Scientist: The target is a DUF2190 family protein.

Target sequence: MTVPNDYVAKGIFNIFLNKTNGYKRKLVKASSGSATIFLGAIVTRVGETAGTPEVDLCDKGQAVYGVITGKAWAARDMSKDSDSPYADGTKLLLEFLEEGDQVWLTAKTNTAITEAKSVQVDGGFIITFAYTDAAANTDTLSSVIGNAAIGCSATVSQEKLCLIDITSKVGAV

Starting minibinder: SNYEFGPEELEEEARGRAEIFRKIAEKIGHLTKEDIEELERLIEDVLKAKTNEEFDRAMNKTVQFLIKKARQ

Predicted complex (target, then binder):
């Protein structure tokens, strides 16, 4: 399922970050030929062009680079982003996620996340963490991004926002 | 290096964030009149920020308040 623009626009919570050590903004761009990046998507770094990091949606097992907080220089529409999802090559603002930050992140449709449960990343969204989905049994690869401080109920065809305490520690499973 | 908003960009960012914070408060749904008054004071600090550092501090305080209310 593609991310609907009305829910990506409702991802205004996704740029709602409680930063432990201040905001760490980075100018990035949407990678060519990548999956379509949306407001509030969790991304991984896939390259660099002329000093600007390139990002793509972060899948299971990939290292999280950060979260997309908006289009660079889209000041007229900062309360919502009418260009989301973003075209390849779009210059975007990214916020780095650090241990102890609290961030609203988008749960995939049909995903229930109970408070205290660990979450991982799948295609830019969060889902429940499961050891069988990653090399977590060996702790060599982990897409665990944190634990739910505020969860969500599963809803068909609706992405829900959850408040996540950012940590690499696996909590309740 | 950290990306810095220029003065005009900062002003537009602040206005956008004020709108976002008000929408978040509406979605929380249980804020008292006193809570809304405190939120508006926090938003005023965001709107009047002159530097990225002032903006970031005001932003974080507003976010902390809203997270606290969302968890109640």
């Amino acid at each position: 399922m593609t991310v609907p623009n009305d829910y990506v626009a409702k991802g205004i919570f996704n740029i709602f970050l409680n930063k432990t050590n201040g905001y760490k903004r980075k100018l990035v761009k949407a990678s060519s030929g990548s999956a379509t990046i949306f407001l509030g998507a969790i991304v991984t770094r896939v390259g660099e062009t002329a000093g600007t990091p390139e990002v793509d949606l972060c899948d299971k097992g990939q290292a999280v680079y950060g979260v997309i907080t908006g289009k660079a220089w889209a000041a007229r529409d900062m309360s919502k982003d009418s260009d989301s999802p973003y075209a390849d090559g779009t210059k975007l603002l990214l916020e780095f996620l650090e241990e102890g930050d609290q961030v609203w992140l988008t749960a995939k449709t049909n995903t229930a996340i109970t408070e205290a449960k660990s979450v991982q990343v799948d295609g830019g969204f969060i889902i429940t963490f499961a050891y069988t989905d990653a090399a977590a049994n060996t702790d060599t690869l982990s897409s665990v991004i944190g634990n739910a401080a505020i969860g969500c109920s599963a809803t068909v065809s609706q992405e829900k926002l959850c408040l996540i305490d950012i940590t690499s520690k696996v909590g309740a499973v | 290096s950290n990306y810095e908003f220029g003065p005009e960009e900062l002003e537009e960012e602040a206005r956008g964030r004020a709108e976002i914070f008000r929408k978040i408060a509406e979605k929380i749904g249980h804020l008292t009149k006193e809570d809304i008054e405190e939120l508006e004071r926090l938003i005023e600090d965001v709107l009047k920020a002159k530097t990225n550092e002032e903006f970031d501090r005001a932003m974080n305080k507003t976010v902390q308040f809203l997270i606290k209310k969302a968890r109640q």

All structures and shifts in binding discussed here are computed, and none has been checked by experiment.

The first step is N60D, in the binder's helix 3. The asparagine hydrogen-bonds to target N18, Y23 and the backbone of K19, and also rests against Y23. What happens?

Colleague: Predicted binding is much weaker, and no reliable bound arrangement emerges. Aspartate is similar in size, but it adds a negative charge and lacks the amide's hydrogen-bond donor, which this site probably needs. The starting sequence remains the working design, the one each step builds on.

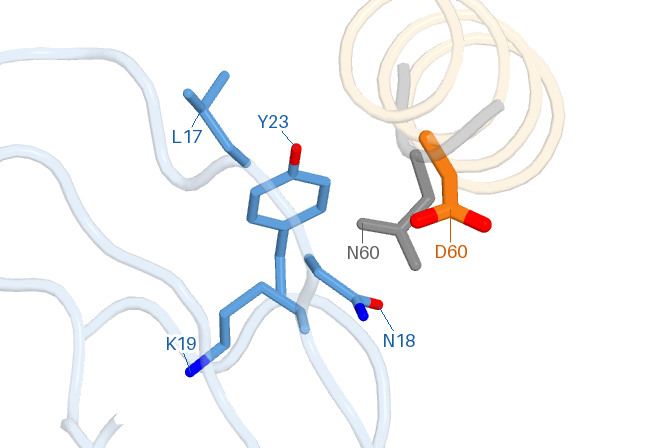
Binder substitution N60D, with the old side chain in gray, the new one in orange, and target L17, N18, K19 and Y23 in blue. Each close-up shows one of several predicted models, with close polar atoms joined by dashes; the text goes by what most predictions agree on, which may be fewer bonds.

Scientist: What about N60H, in that same hydrogen-bond network?

Colleague: It gives weaker predicted binding, so N60 stays. Histidine only grazes target F16 through K19 and Y23. Binder N52 gains a hydrogen bond to target R25, but binder Q64 loses its bond to target N18. The rigid ring may be unable to place its polar atoms where the amide does.

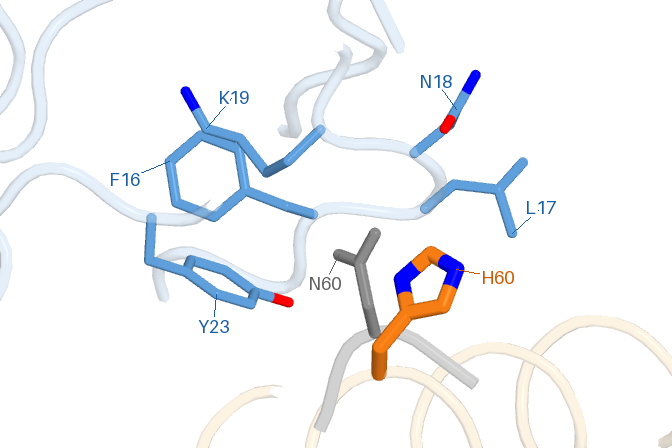
Binder N60H beside target F16, N18, K19 and Y23.

Scientist: And N60W, replacing the same asparagine?

Colleague: Predicted binding falls sharply, and the substitution is dropped. The binder cannot be placed with confidence. Tryptophan is probably too bulky here, and it cannot both donate and accept hydrogen bonds as an amide does.

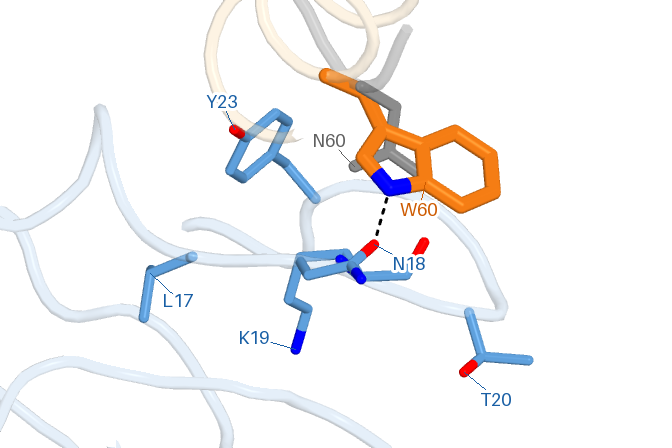
Binder N60W near target N18, K19, T20 and Y23.

Scientist: Next is Y3L/I67Q. Binder Y3, in the opening loop, pairs backbones with target R25 and lies against R25, L27 and L93. Binder I67, in helix 3, touches target F16 and L163. How does the pair fare?

Colleague: The prediction is much weaker binding, with no dependable pose, so neither is kept. Losing an aromatic ring and making a hydrophobic contact polar could each hurt, but this step cannot separate them.

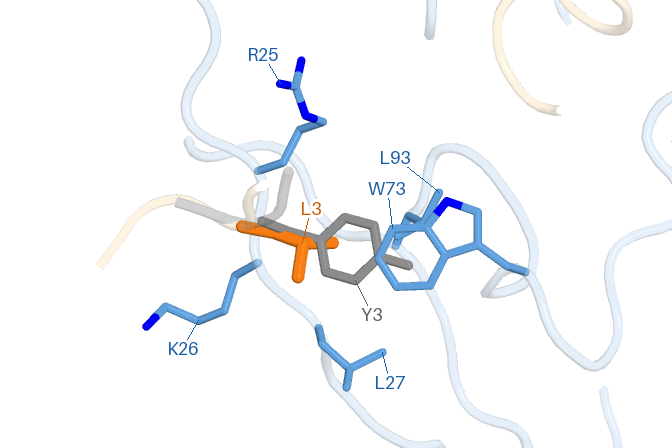
Binder Y3L with target R25, L27 and L93.

Scientist: Binder I24, in helix 1, sits against target F13 and F16. What does I24F do?

Colleague: Predicted binding becomes much stronger, and I24F enters the working design. The phenylalanine contacts target Y7, I12, F16 and W104, so the larger ring probably fills an aromatic patch that isoleucine cannot span. Binder A70 also gains contact with target Y7 and a backbone hydrogen bond to target N5.

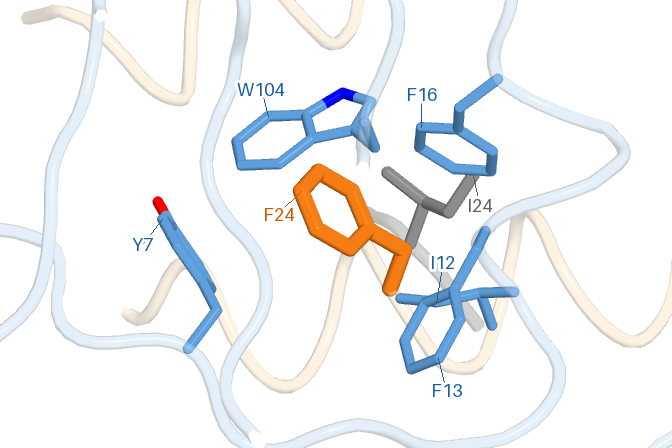
Binder I24F among target Y7, I12, F13, F16 and W104.

Scientist: Binder N52, in helix 3, only brushes target R25. What comes of N52W?

Colleague: Binding is predicted to be weaker, so N52 remains. The tryptophan lies against target R25 and W73, but binder N2 loses its hold on target Y23 through R25, and binder R17 comes near the like-charged target R76. Those costs may outweigh the added packing.

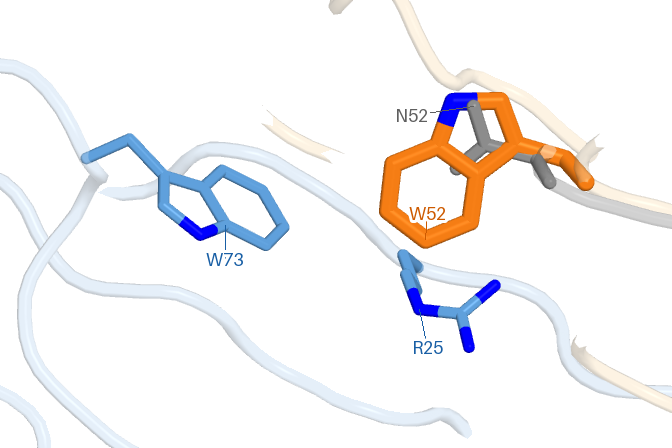
Binder N52W beside target R25 and W73.

Scientist: With F24 in place, binder N60 still bonds to target N18, Y23 and the K19 backbone. How about N60Q?

Colleague: Predicted binding is about the same, and the working design keeps asparagine. Glutamine retains the bonds to target N18 and K19, though not the one to Y23. Alongside aspartate, histidine and tryptophan, this suggests that the site prefers a neutral amide and tolerates a little extra length.

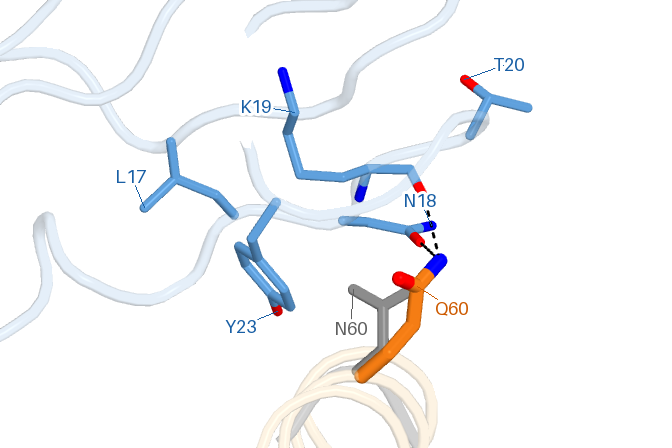
Binder N60Q with target N18, K19 and Y23.

Scientist: Then comes N60D/I67P. Binder N60 has those same partners, while I67 now touches target Q102 and L163. What is the result?

Colleague: Much weaker predicted binding, so both are discarded. The binder shifts, D60 hardly reaches target N18, K19 and Y23, and P67 just skims target L163. Proline may distort helix 3, but N60D was already damaging alone, so the proline's share is unknown.

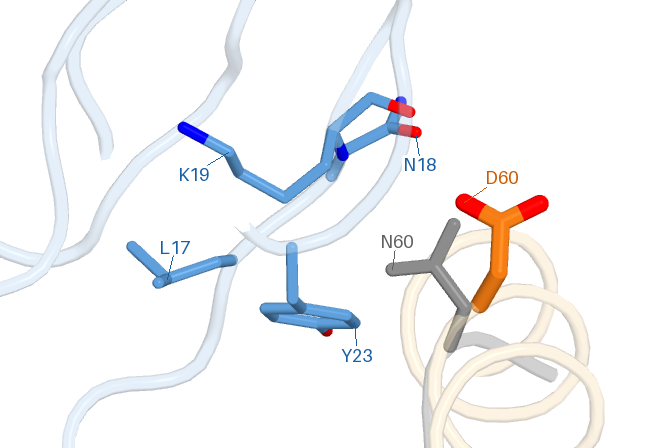
Binder N60D, from N60D/I67P, near target N18, K19 and Y23.

Scientist: Y3F removes the hydroxyl from the binder tyrosine that meets target R25, L27 and L93. Does that matter?

Colleague: There is little change in predicted binding, and Y3 stays. Phenylalanine keeps the backbone pairing with target R25 and touches R25, K26 and L93. The hydroxyl therefore seems dispensable, although binder N2 and A70 lose hydrogen bonds.

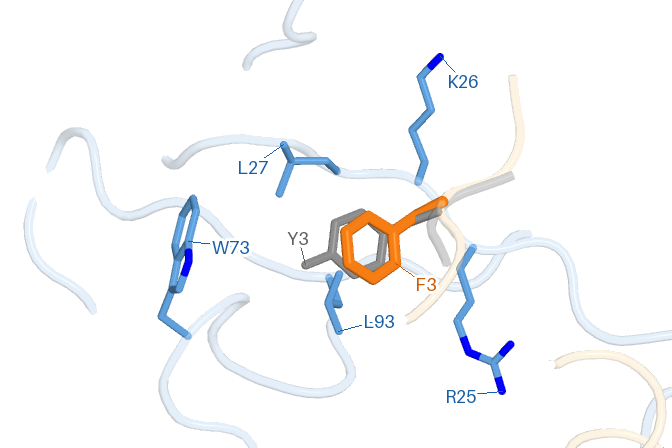
Binder Y3F against target R25, K26, L27 and L93.

Scientist: What about F5Q/F24E? Binder F5, in the loop, rests on target R25 and L93, and binder F24 on target Y7, I12, F16 and W104.

Colleague: Predicted binding is far weaker, no trustworthy complex forms, and both phenylalanines are retained. Burying a charge in the aromatic patch is probably costly, though the loss of the F5 ring could also contribute.

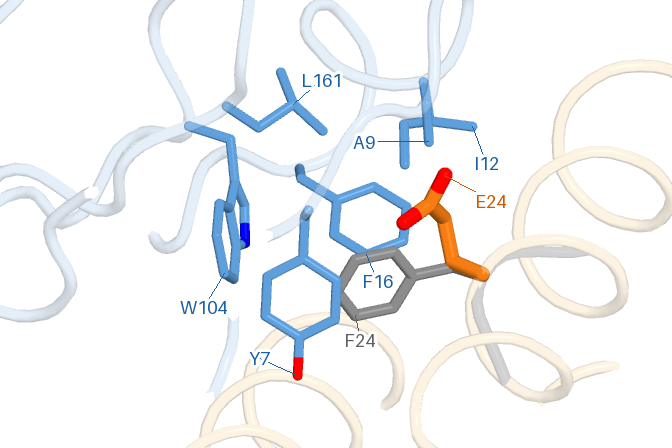
Binder F24E, laid onto the earlier design's pose, among target Y7, I12, F16 and W104.

Scientist: Binder I20, in helix 1, now leans on target F16. What happens with I20G?

Colleague: Predicted binding is stronger, so I20G joins I24F in the working design. Glycine itself makes only faint contact with target F13, N14 and F16. Along the helix, however, binder E12 reaches target M78, binder R17 hydrogen-bonds to target N14, and binder E19 meets target F13. Glycine usually destabilizes a helix, but removing the side chain may let this one settle better against the target.

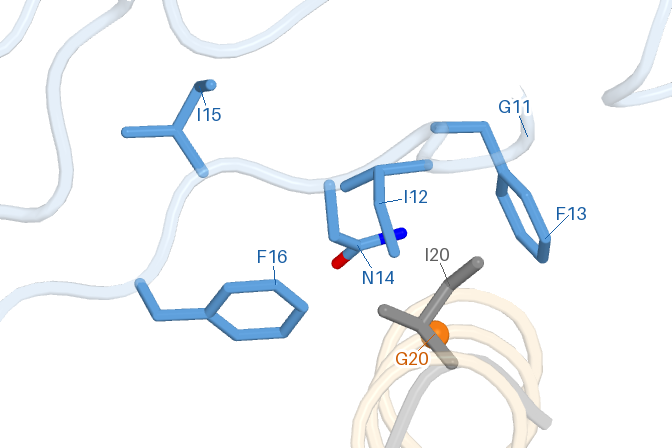
Binder I20G beside target F13, N14 and F16.

Scientist: Binder R71, at the end of helix 3, touches target I150. And R71K?

Colleague: It leaves predicted binding essentially unchanged and is not adopted. Lysine touches target I150 too, so the contact may need only the hydrocarbon stem that both side chains offer.

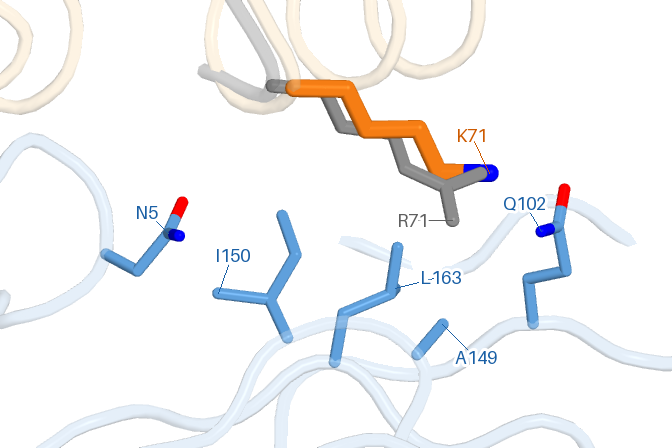
Binder R71K near target Q102, A149, I150 and L163.

Scientist: E13K/K23R alters helix 1. Binder E13 has no consistent partner, and binder K23 lies on target F13. What follows?

Colleague: Predicted binding holds level, so neither is carried forward. Binder K13 hydrogen-bonds to the backbones of target K71 and A74, and binder R23 stays on target F13. Other hydrogen bonds appear as well, while binder E12 leaves target M78. The contacts don't explain why the added bonds bring no benefit.

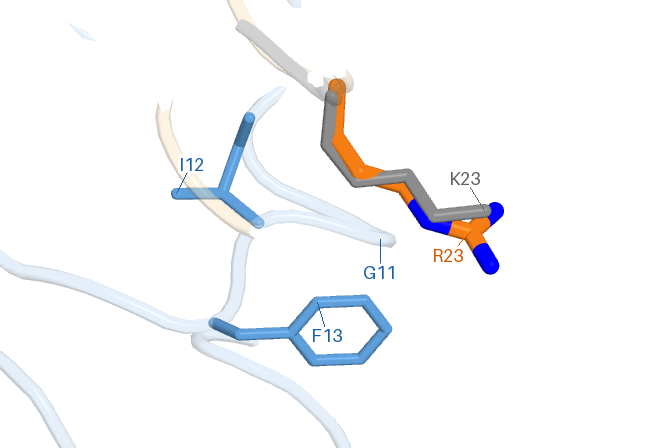
Binder K23R with target G11, I12 and F13.

Scientist: Now F5S/A70E. Binder F5 covers target R25 and L93. Binder A70, in helix 3, sits against target Y7 and W104, with a backbone hydrogen bond to Y7. How does that go?

Colleague: Binding comes out much weaker in the prediction, with no credible placement, and both are rejected. Serine gives up the ring's packing, and glutamate may crowd an aromatic site with a charge. F5 has changed only in pairs, so its own importance is uncertain.

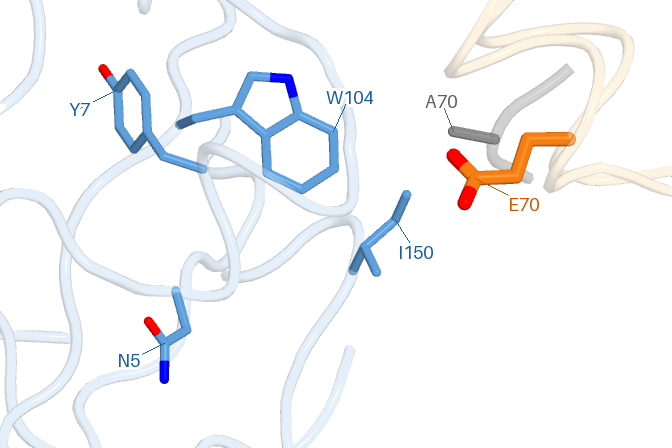
Binder A70E near target N5, Y7, W104 and I150.

Scientist: Binder F55, in helix 3, has just a glancing contact with target R25. What does F55W give?

Colleague: About the same predicted binding, so F55 stays. Tryptophan also scarcely reaches target R25, suggesting that this position is too peripheral for a bigger ring to help.

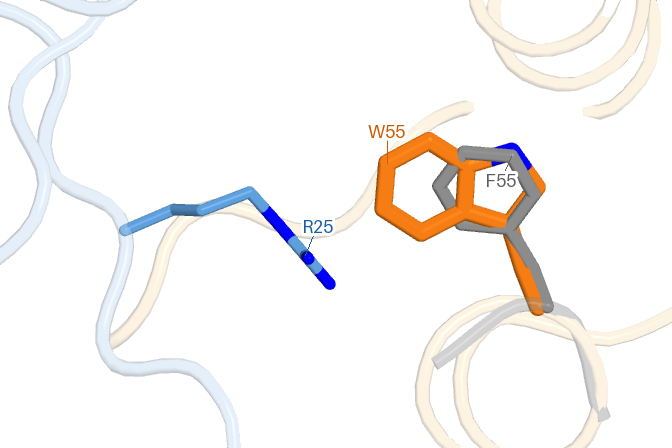
Binder F55W beside target R25.

Scientist: Next is R17Y/K27Q, in helix 1. Binder R17 touches target N14 and hydrogen-bonds to it and to the I15 backbone. Binder K27 bonds to the backbones of target V8 and K10 and touches V8 and I12. What is the effect?

Colleague: The pair strengthens predicted binding, and both enter the working design. Binder Y17 keeps the bond to target I15 and lies on N14 and F16. Binder Q27 keeps the bond to target V8 and meets Y7. Binder F24 trades target I12 for L161, and two binder residues leave target F13. Extra aromatic packing around target F16 may help, but neither substitution can be credited alone.

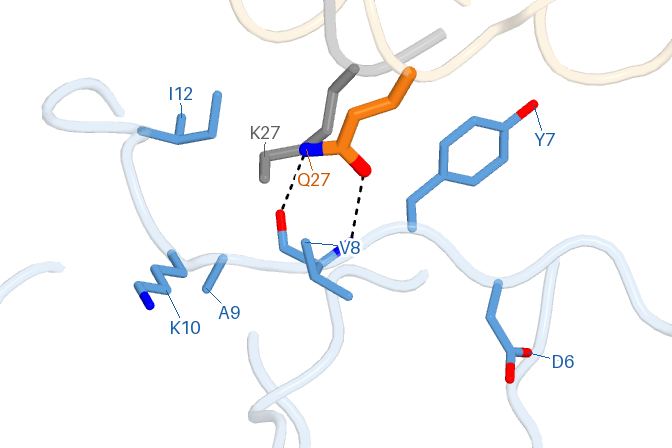
Binder K27Q with target Y7, V8, K10 and I12.

Scientist: Binder G16, in helix 1, is only just in contact with target N14. What about G16Q?

Colleague: Predicted binding hardly moves, and glycine is retained. Glutamine merely skirts target N14 and R76, so there seems to be room for it but little to grip.

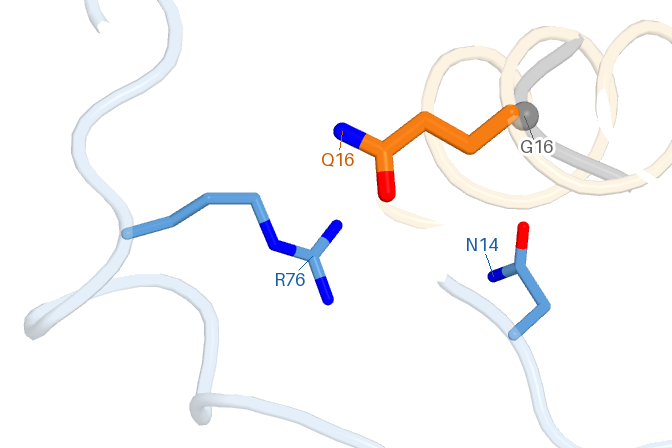
Binder G16Q near target N14 and R76.

Scientist: Binder F21, also in helix 1, presses against target F16. How does F21L compare?

Colleague: It is comparable in predicted binding, and F21 stays. Leucine still contacts target F16, although binder Y17 loses its bond to target I15 and binder M59 leaves target Y23. A hydrophobic side chain without a ring appears sufficient here.

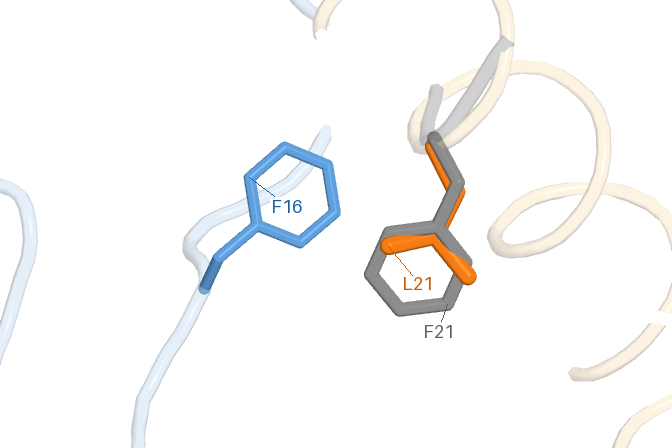
Binder F21L against target F16.

Scientist: Which design ranks highest overall?

Colleague: The one carrying R17Y/I20G/I24F/K27Q. Its predicted binding is much stronger than the start's, and its interface is modelled with confidence.

Final sequence: SNYEFGPEELEEEARGYAEGFRKFAEQIGHLTKEDIEELERLIEDVLKAKTNEEFDRAMNKTVQFLIKKARQ

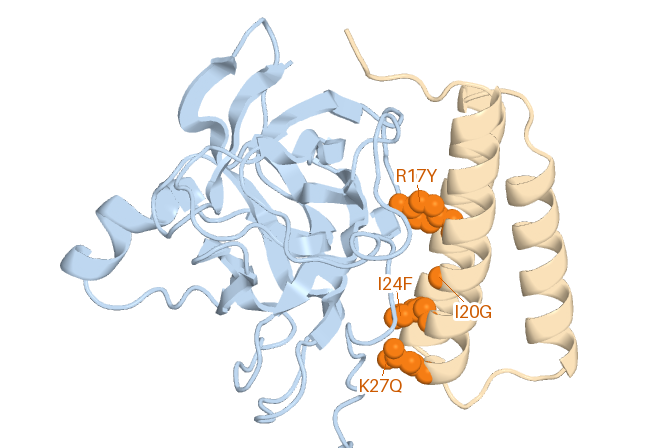
The whole final complex, with the target in pale blue, the binder in pale orange, and side chains that differ from the start as orange spheres.

Scientist: So what does this target want from a binder?

Colleague: The predictions favor an aromatic ring at binder position 24, reaching target Y7, F16 and W104, and a neutral amide at binder position 60, bonding to target N18 and the K19 backbone. In helix 1, they prefer glycine to isoleucine at 20, accept phenylalanine or leucine at 21, and favor Y17 and Q27 as a pair.

Binder Y3 and F5 cover target R25 and L93, with phenylalanine serving equally at 3, while binder I67 and A70 supply nonpolar contacts around target W104. Keeping those side-chain types looks prudent, though the evidence against changing them comes from paired substitutions.

The predictions argue against aspartate, histidine or tryptophan at binder position 60 and tryptophan at 52, and, less certainly, against glutamate at 24 or 70 and glutamine or proline at 67. The substitutions tried at 13, 16, 23, 55 and 71 bring no predicted gain, even where they add hydrogen bonds.